User: How can a helical binder cover a greasy patch while also suiting the charged side chains and exposed backbone around it? That is the problem at this site on a PilT domain-containing protein from Alteromonadaceae.

The target: MYLLDTSVLSALRNPKEDDAKLVEWAAQQQVFNLYISSISVLELKLAILQKRKTNASEGEALNTWLQKQVLQGFKGRIVAFDGEMAEYCAALHVPNPKSERDAMIAATCIVNNMSLVTRNPSDYKHIKIHTINPWEA

The starting minibinder: SLEELKERIKELKEEFDELYERLEEAGMTQKANDFEFTFGWFYNDAIESTENGTDEGTDEEKEKKRRDMIKNMEIMIRLMKEALQ

Predicted starting complex, target first:
């Protein structure tokens, strides 16, 4: 089971030439193994709402993508951040605090026995989770 | 051009539909469904781009976006063909 981080989802909307390995990796996966965090939905929606303030047409196109491809495509595979993950997330901050966002994502992976798919594995080097960087596969 | 982009998208969709049917006929239903999800991911964004477009970027940047959209669908077609071998 794979948890796709927000940067991976963003890259998959309109992959560039440098993202070809990500596209090939994603295409070889079984869709039922691909999950996203509700935190990623929050981050995407926030960015979309900010984009609508500067370019309403582009913001609306991005919102359509979020609704029709992300929310609908991952229906049943969007992991809510619940009380169990919150307890484990708190433990990750002791003895050494982490980024709150990174700790929430890591706790999600650990509780659900998932590998994190990310462009930036170094952000998680001090947390015992499995990471995959599809750009370097 | 936008017209060239639309024509190429139509060609790739037709090829996808043929390969999808071949995968199903071969009993590879799960693989066909997985490819449909991923191809549809790129196809739907490409269709949205031709209908609404973006207001951002130079003419060169817009053209590169169009080539990248096509390339991503072509990668999907290649992988589907490889799965049928």
């Amino acid at each position: 089971m794979y948890l796709l981080d927000t940067s991976v989802l963003s890259a998959l909307r309109n992959p560039k030439e440098d993202d070809a390995k990500l596209v090939e990796w994603a295409a070889q996966q079984q869709v039922f193994n691909l999950y996203i965090s509700s935190i990623s939905v929050l981050e995407l929606k926030l960015a979309i709402l900010q984009k609508r303030k500067t370019n309403a047409s582009e913001g609306e196109a991005l919102n359509t993508w979020l609704q029709k491809q992300v929310l609908q495509g991952f229906k049943g595979r969007i992991v809510a951040f619940d009380g169990e993950m919150a307890e484990y997330c708190a433990a990750l901050h002791v003895p050494n605090p982490k980024s709150e966002r990174d700790a929430m994502i890591a706790a999600t992976c650990i509780v659900n026995n998932m590998s994190l798919v990310t462009r930036n594995p170094s952000d998680y080097k001090h947390i015992k989770i499995h990471t995959i960087n599809p750009w370097e596969a | 051009s936008l017209e060239e982009l639309k024509e190429r998208i139509k060609e790739l969709k037709e090829e996808f539909d043929e390969l999808y049917e071949r995968l199903e006929e071969a009993g590879m239903t799960q693989k066909a469904n997985d490819f449909e999800f991923t191809f549809g991911w790129f196809y739907n964004d490409a269709i949205e781009s031709t209908e609404n477009g973006t207001d951002e970027g130079t003419d060169e940047e817009k053209e590169k976006k169009r080539r990248d959209m096509i390339k991503n669908m072509e990668i999907m077609i290649r992988l589907m063909k490889e799965a049928l071998q």

Expert: Binder helix 2 lays aromatic rings on the patch, with W41 against target L9, L12, W65 and F74, while helix 3 pairs charges with target E17 and E24. Structures and outcomes alike are computed, each effect judged from a predicted interface with nothing measured in a lab.

User: With the start as the current lead, what do binder changes I75V and R78Q do?

Expert: I75 rests on target V23, and R78 forms a salt bridge with target E24. The modelled interaction gets much weaker. Valine hardly reaches V23 and glutamine finds no steady partner, so either loss could be responsible.

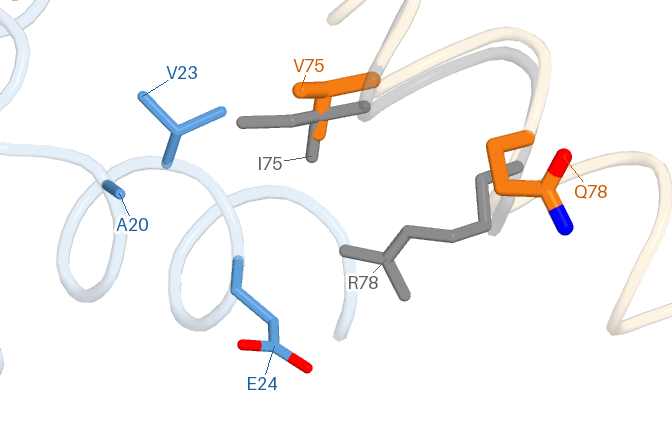
I75V and R78Q near target A20, V23 and E24, with old side chains gray, new ones orange and target residues blue. Dashes in these pictures mark polar contacts in a single prediction; only those that persist from model to model count as bonds in the text.

User: What about N72F with L79R?

Expert: N72 lies against target P15 and hydrogen-bonds to its backbone; L79 grazes target E24, A27 and Q28. Predicted affinity is far lower. The binder cannot be placed reliably, so contacts offer no explanation.

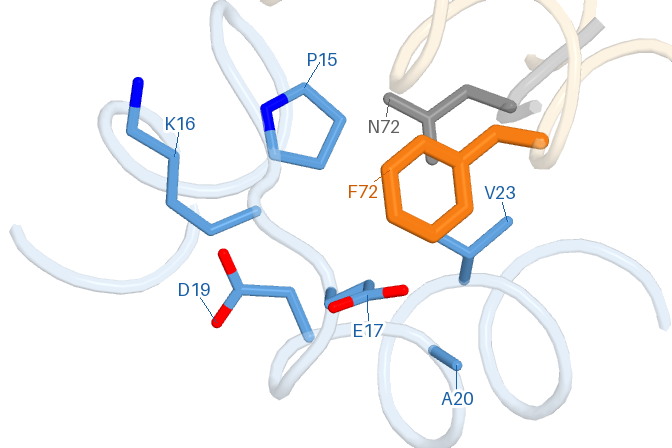
N72F near target P15, K16, E17, A20 and V23.

User: And F37H with L79K?

Expert: F37 covers target V31 and G73, while L79 makes only glancing contact. This variant scores far below the current lead. Histidine keeps those partners and lysine pairs with target E24, but binder W41 loses its hydrogen bonds to target L12 and Q69. A polar ring may suit the patch poorly, though neither change is isolated.

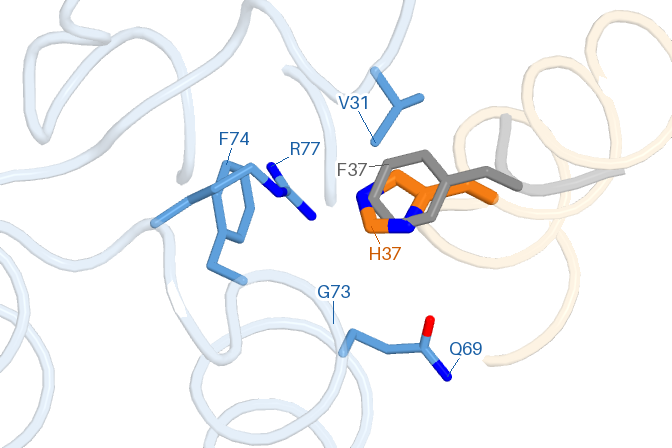
F37H near target V31, G73 and F74.

User: What does M69L do?

Expert: M69 just brushes target N14. The change is predicted to destabilize the complex greatly. Leucine skims target R13, N14 and P15, and binder W41 again loses its hydrogen bonds, but the contacts do not clearly explain so large a drop.

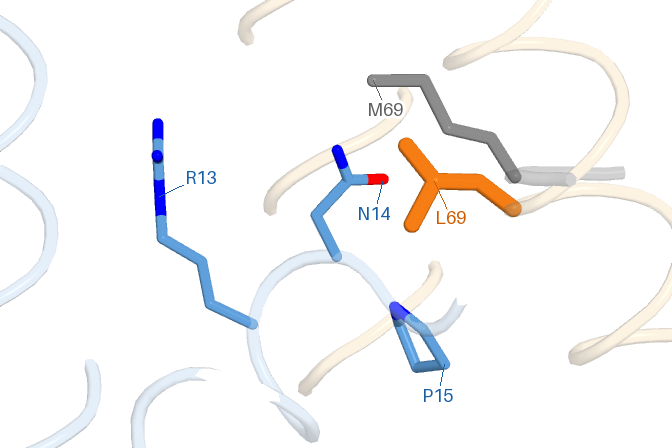
M69L beside target R13, N14 and P15.

User: How about Q30M with D68R?

Expert: Both are peripheral, binder Q30 near target Q30 and F32, and D68 near target P15 through E17. The modelled interaction becomes much weaker. Methionine meets F32, and arginine lies along P15 and K16, bonding to the P15 backbone. These added contacts leave the loss unexplained.

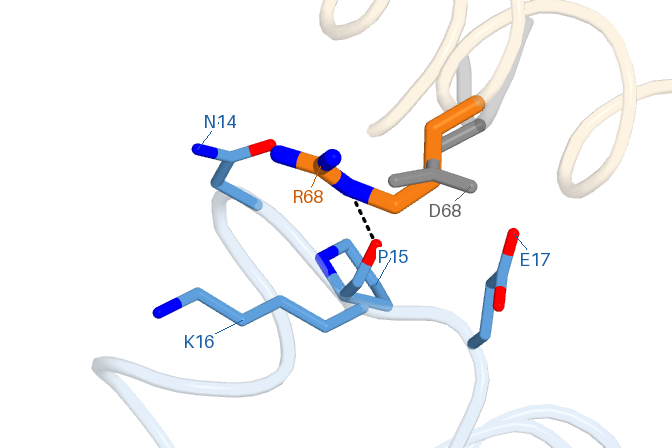
D68R beside target N14 through E17.

User: And T38Y with D68G?

Expert: T38 sits on target A27, and D68 skirts the target's P15 loop. Predicted affinity is lower. Tyrosine spreads over target L12, A26, A27 and V31, glycine makes no lasting contact, and binder K71 loses its bridge to target E17. Tyrosine's bulk or glycine's tendency to loosen helices could be the cause.

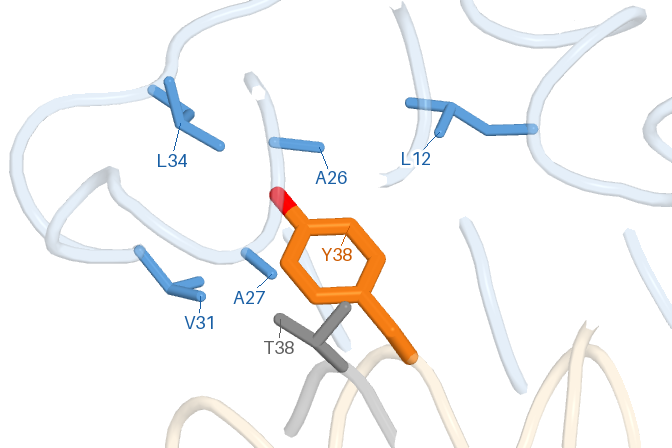
T38Y among target L12, A26, A27 and V31.

User: What happens with N72G?

Expert: N72 holds target P15 through packing and a hydrogen bond. The variant falls far below the current lead in the predictions. Glycine gives up both and only grazes target V23, suggesting that this position needs a side chain against the proline.

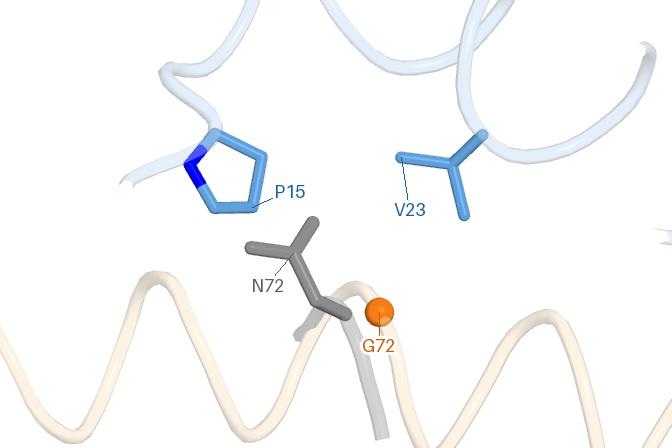
N72G near target P15 and V23.

User: What about E56N?

Expert: E56, in a binder loop, touches the like-charged target E58. Predicted affinity is essentially unchanged. Asparagine removes that repulsion and hydrogen-bonds to target N55, while binder K71 loses its salt bridge. The effects may cancel, or the loop may matter little.

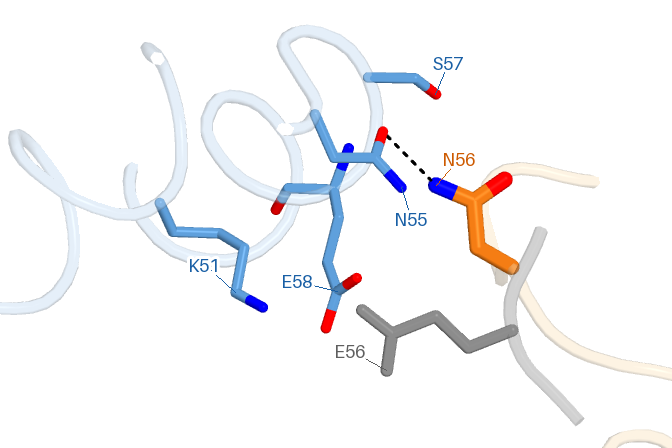
E56N near target K51, N55, S57 and E58.

User: And F42Y?

Expert: F42 nestles against target L12, P15 and V23. Tyrosine is predicted to destabilize the complex severely. No dependable arrangement emerges, but this nonpolar spot plausibly lacks room or a partner for the hydroxyl.

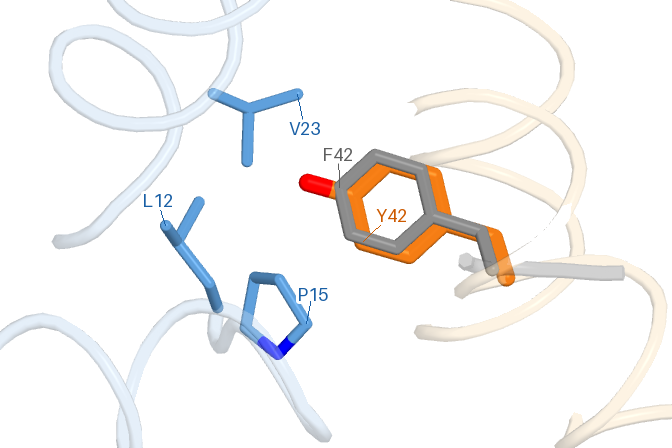
F42Y among target L12, P15 and V23.

User: How does D68H fare?

Expert: D68 lightly touches target P15, K16 and E17. The modelled interaction gets weaker. Histidine leans on K16 and E17 and bonds to the E17 backbone, but binder T38 leaves target A27 and binder W41 loses its hydrogen bonds. Fitting the ring may shift the binder unfavorably.

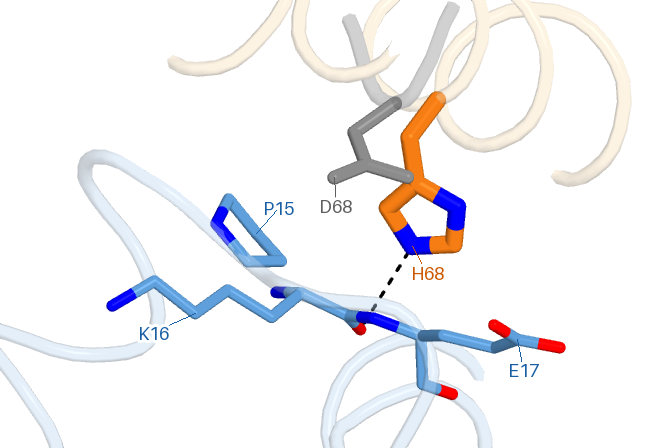
D68H beside target P15, K16 and E17.

User: What about R78K?

Expert: R78 pairs with target E24. The variant scores below the current lead. Lysine keeps the charge but holds no steady contact, and binder D45 loses its bridge to target R13. Arginine's reach and forked tip probably matter here.

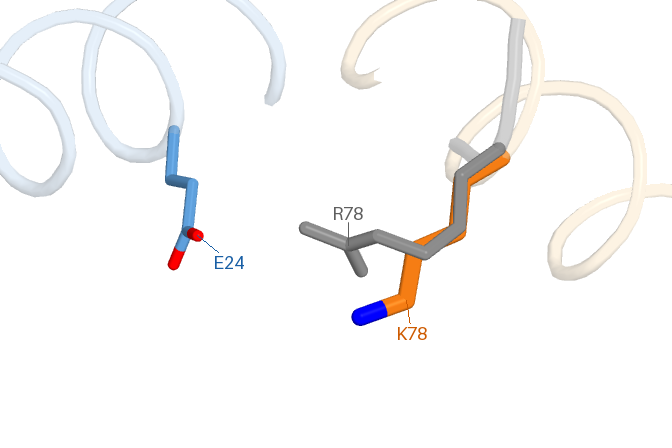
R78K near target E24.

User: And E48I with N72L?

Expert: E48 has no regular partner, while N72 bonds to target P15. The pair scores about level with the current lead and is not kept. Isoleucine reaches target A61 and T64, and leucine covers target P15, A20 and V23. Nonpolar packing from either may offset the lost hydrogen bond.

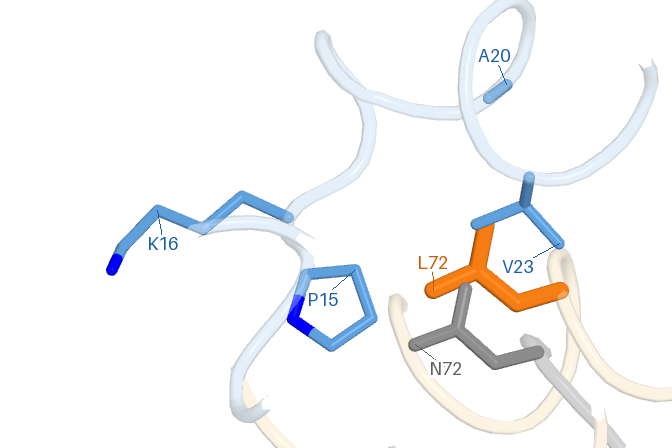
N72L near target P15, K16, A20 and V23.

User: What does M76V do?

Expert: M76 presses on target A27. Predicted affinity is higher, and this variant becomes the current lead. Valine scarcely reaches A27, but binder I75 gains target A20 and E24, and binder E48 pairs with target K68. The shorter side chain may let helix 3 settle closer.

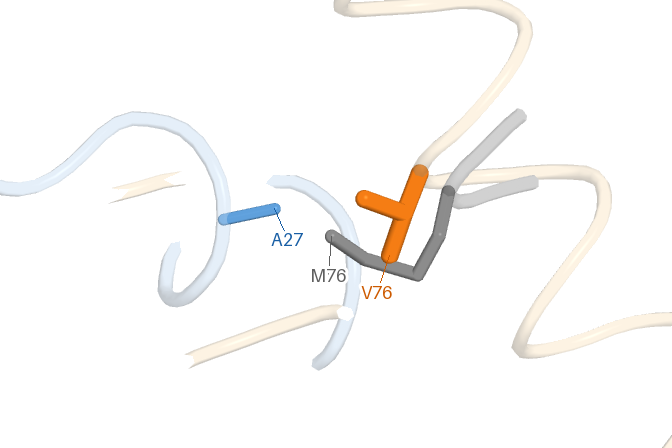
M76V beside target A27.

User: How about F42I?

Expert: In the current lead, F42 contacts target P15 and V23. The modelled interaction gets stronger, so F42I is carried forward with M76V. Isoleucine keeps both partners, while binder F35 reaches target A27 and binder F37 reaches target F74. Less bulk may help helix 2 seat itself. Binder W41 loses its hydrogen bonds here too, so their loss alone is unlikely to explain the earlier drops.

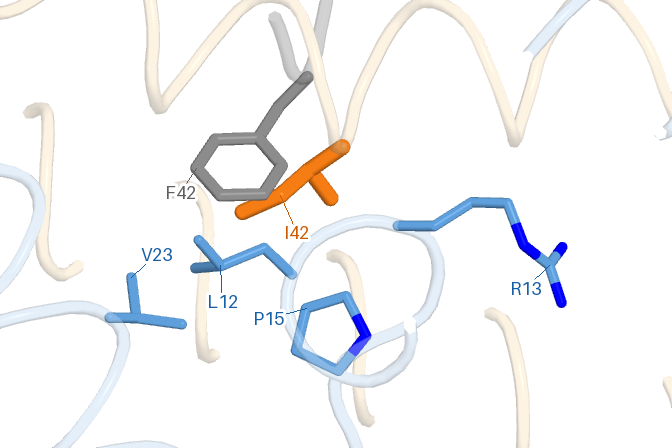
F42I near target L12, R13, P15 and V23.

User: And D45E with M69L?

Expert: D45 forms a salt bridge with target R13, and M69 skims target R13 through P15. Together the changes are predicted to stabilize the complex, and both join the current lead. Glutamate keeps the bridge and adds target N14, while leucine settles on N14 and P15. M69L alone was harmful in the starting design, so its effect seems to depend on D45E, the changes already kept, or both.

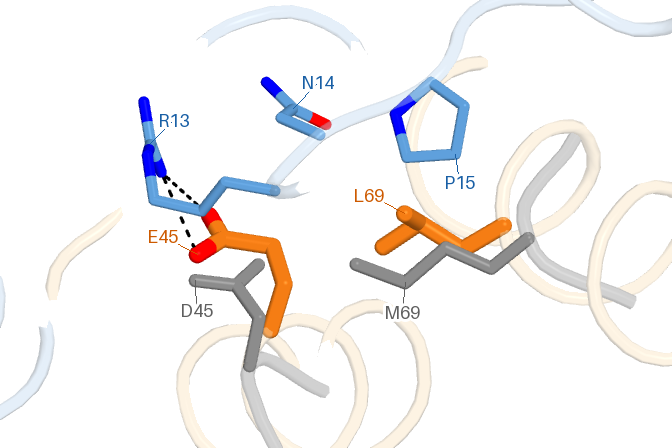
D45E and M69L beside target R13, N14 and P15.

User: What happens with D34L?

Expert: D34 touches target Q30 and V31 and hydrogen-bonds to the V31 backbone. Predicted affinity is lower than the current lead's. Leucine spans target A27 through V31, but its side chain cannot make that bond, and binder F37, I75 and L79 lose some packing. The polar anchor probably helps position the binder.

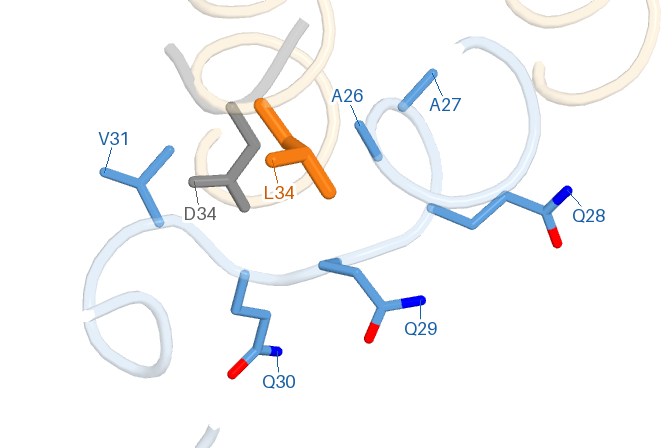
Binder D34L along target A26 through V31.

User: How does E56H fare?

Expert: E56 now pairs with target K51 and bonds to target N55, still close to target E58. The modelled interaction holds about steady, and the change is not kept. Histidine retains N55 but sheds both the attraction and the repulsion, which may balance out.

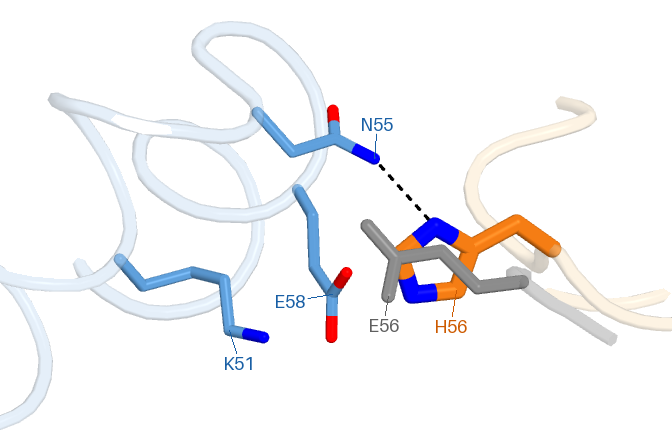
E56H near target K51, N55 and E58.

User: And D68N?

Expert: D68 now lies against target K16 and E17, bonding to the E17 backbone despite their like charges. Predicted affinity stays about the same, so the current lead stands. Asparagine keeps the packing without the bond, and binder K64 and K71 lose their bridges to E17. Relief from repulsion may offset those losses.

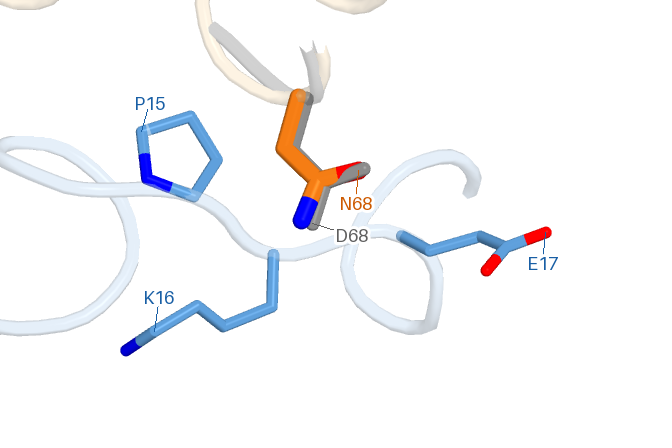
D68N beside target P15, K16 and E17.

User: Which design is best overall?

Expert: The one carrying F42I, D45E, M69L and M76V scores far above the start, and its interface is confidently predicted.

Its sequence: SLEELKERIKELKEEFDELYERLEEAGMTQKANDFEFTFGWIYNEAIESTENGTDEGTDEEKEKKRRDLIKNMEIVIRLMKEALQ

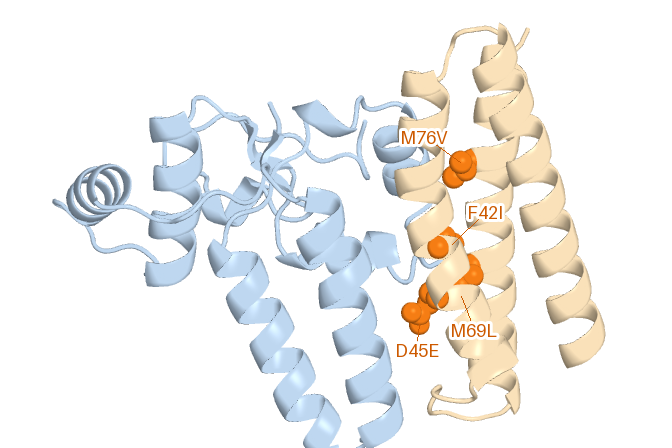
The final complex, with the target pale blue, the binder pale orange and side chains that differ from the start as orange spheres.

User: So what does this target want from a binder?

Expert: The predictions favor a nonpolar center without excess bulk. Binder F37 and W41 cover the patch around target F74, although W41 itself is never varied. Compact, branched side chains suit binder positions 42 and 76, with I75 alongside on target V23.

Around that center, they favor binder D34 bonding to the target backbone, N72 against target P15, and R78 reaching target E24. Binder E45 and L69 are favored as a pair along target R13 through P15, in the presence of I42 and V76. Binder position 56 tolerates the polar replacements tried, and 68 accepts aspartate or asparagine.

In the binder, the predictions argue against tyrosine at 42, glycine at 72, histidine at 68, leucine at 34 and lysine at 78. Extra contacts at one position often come with losses elsewhere, so each change is best judged across the whole interface.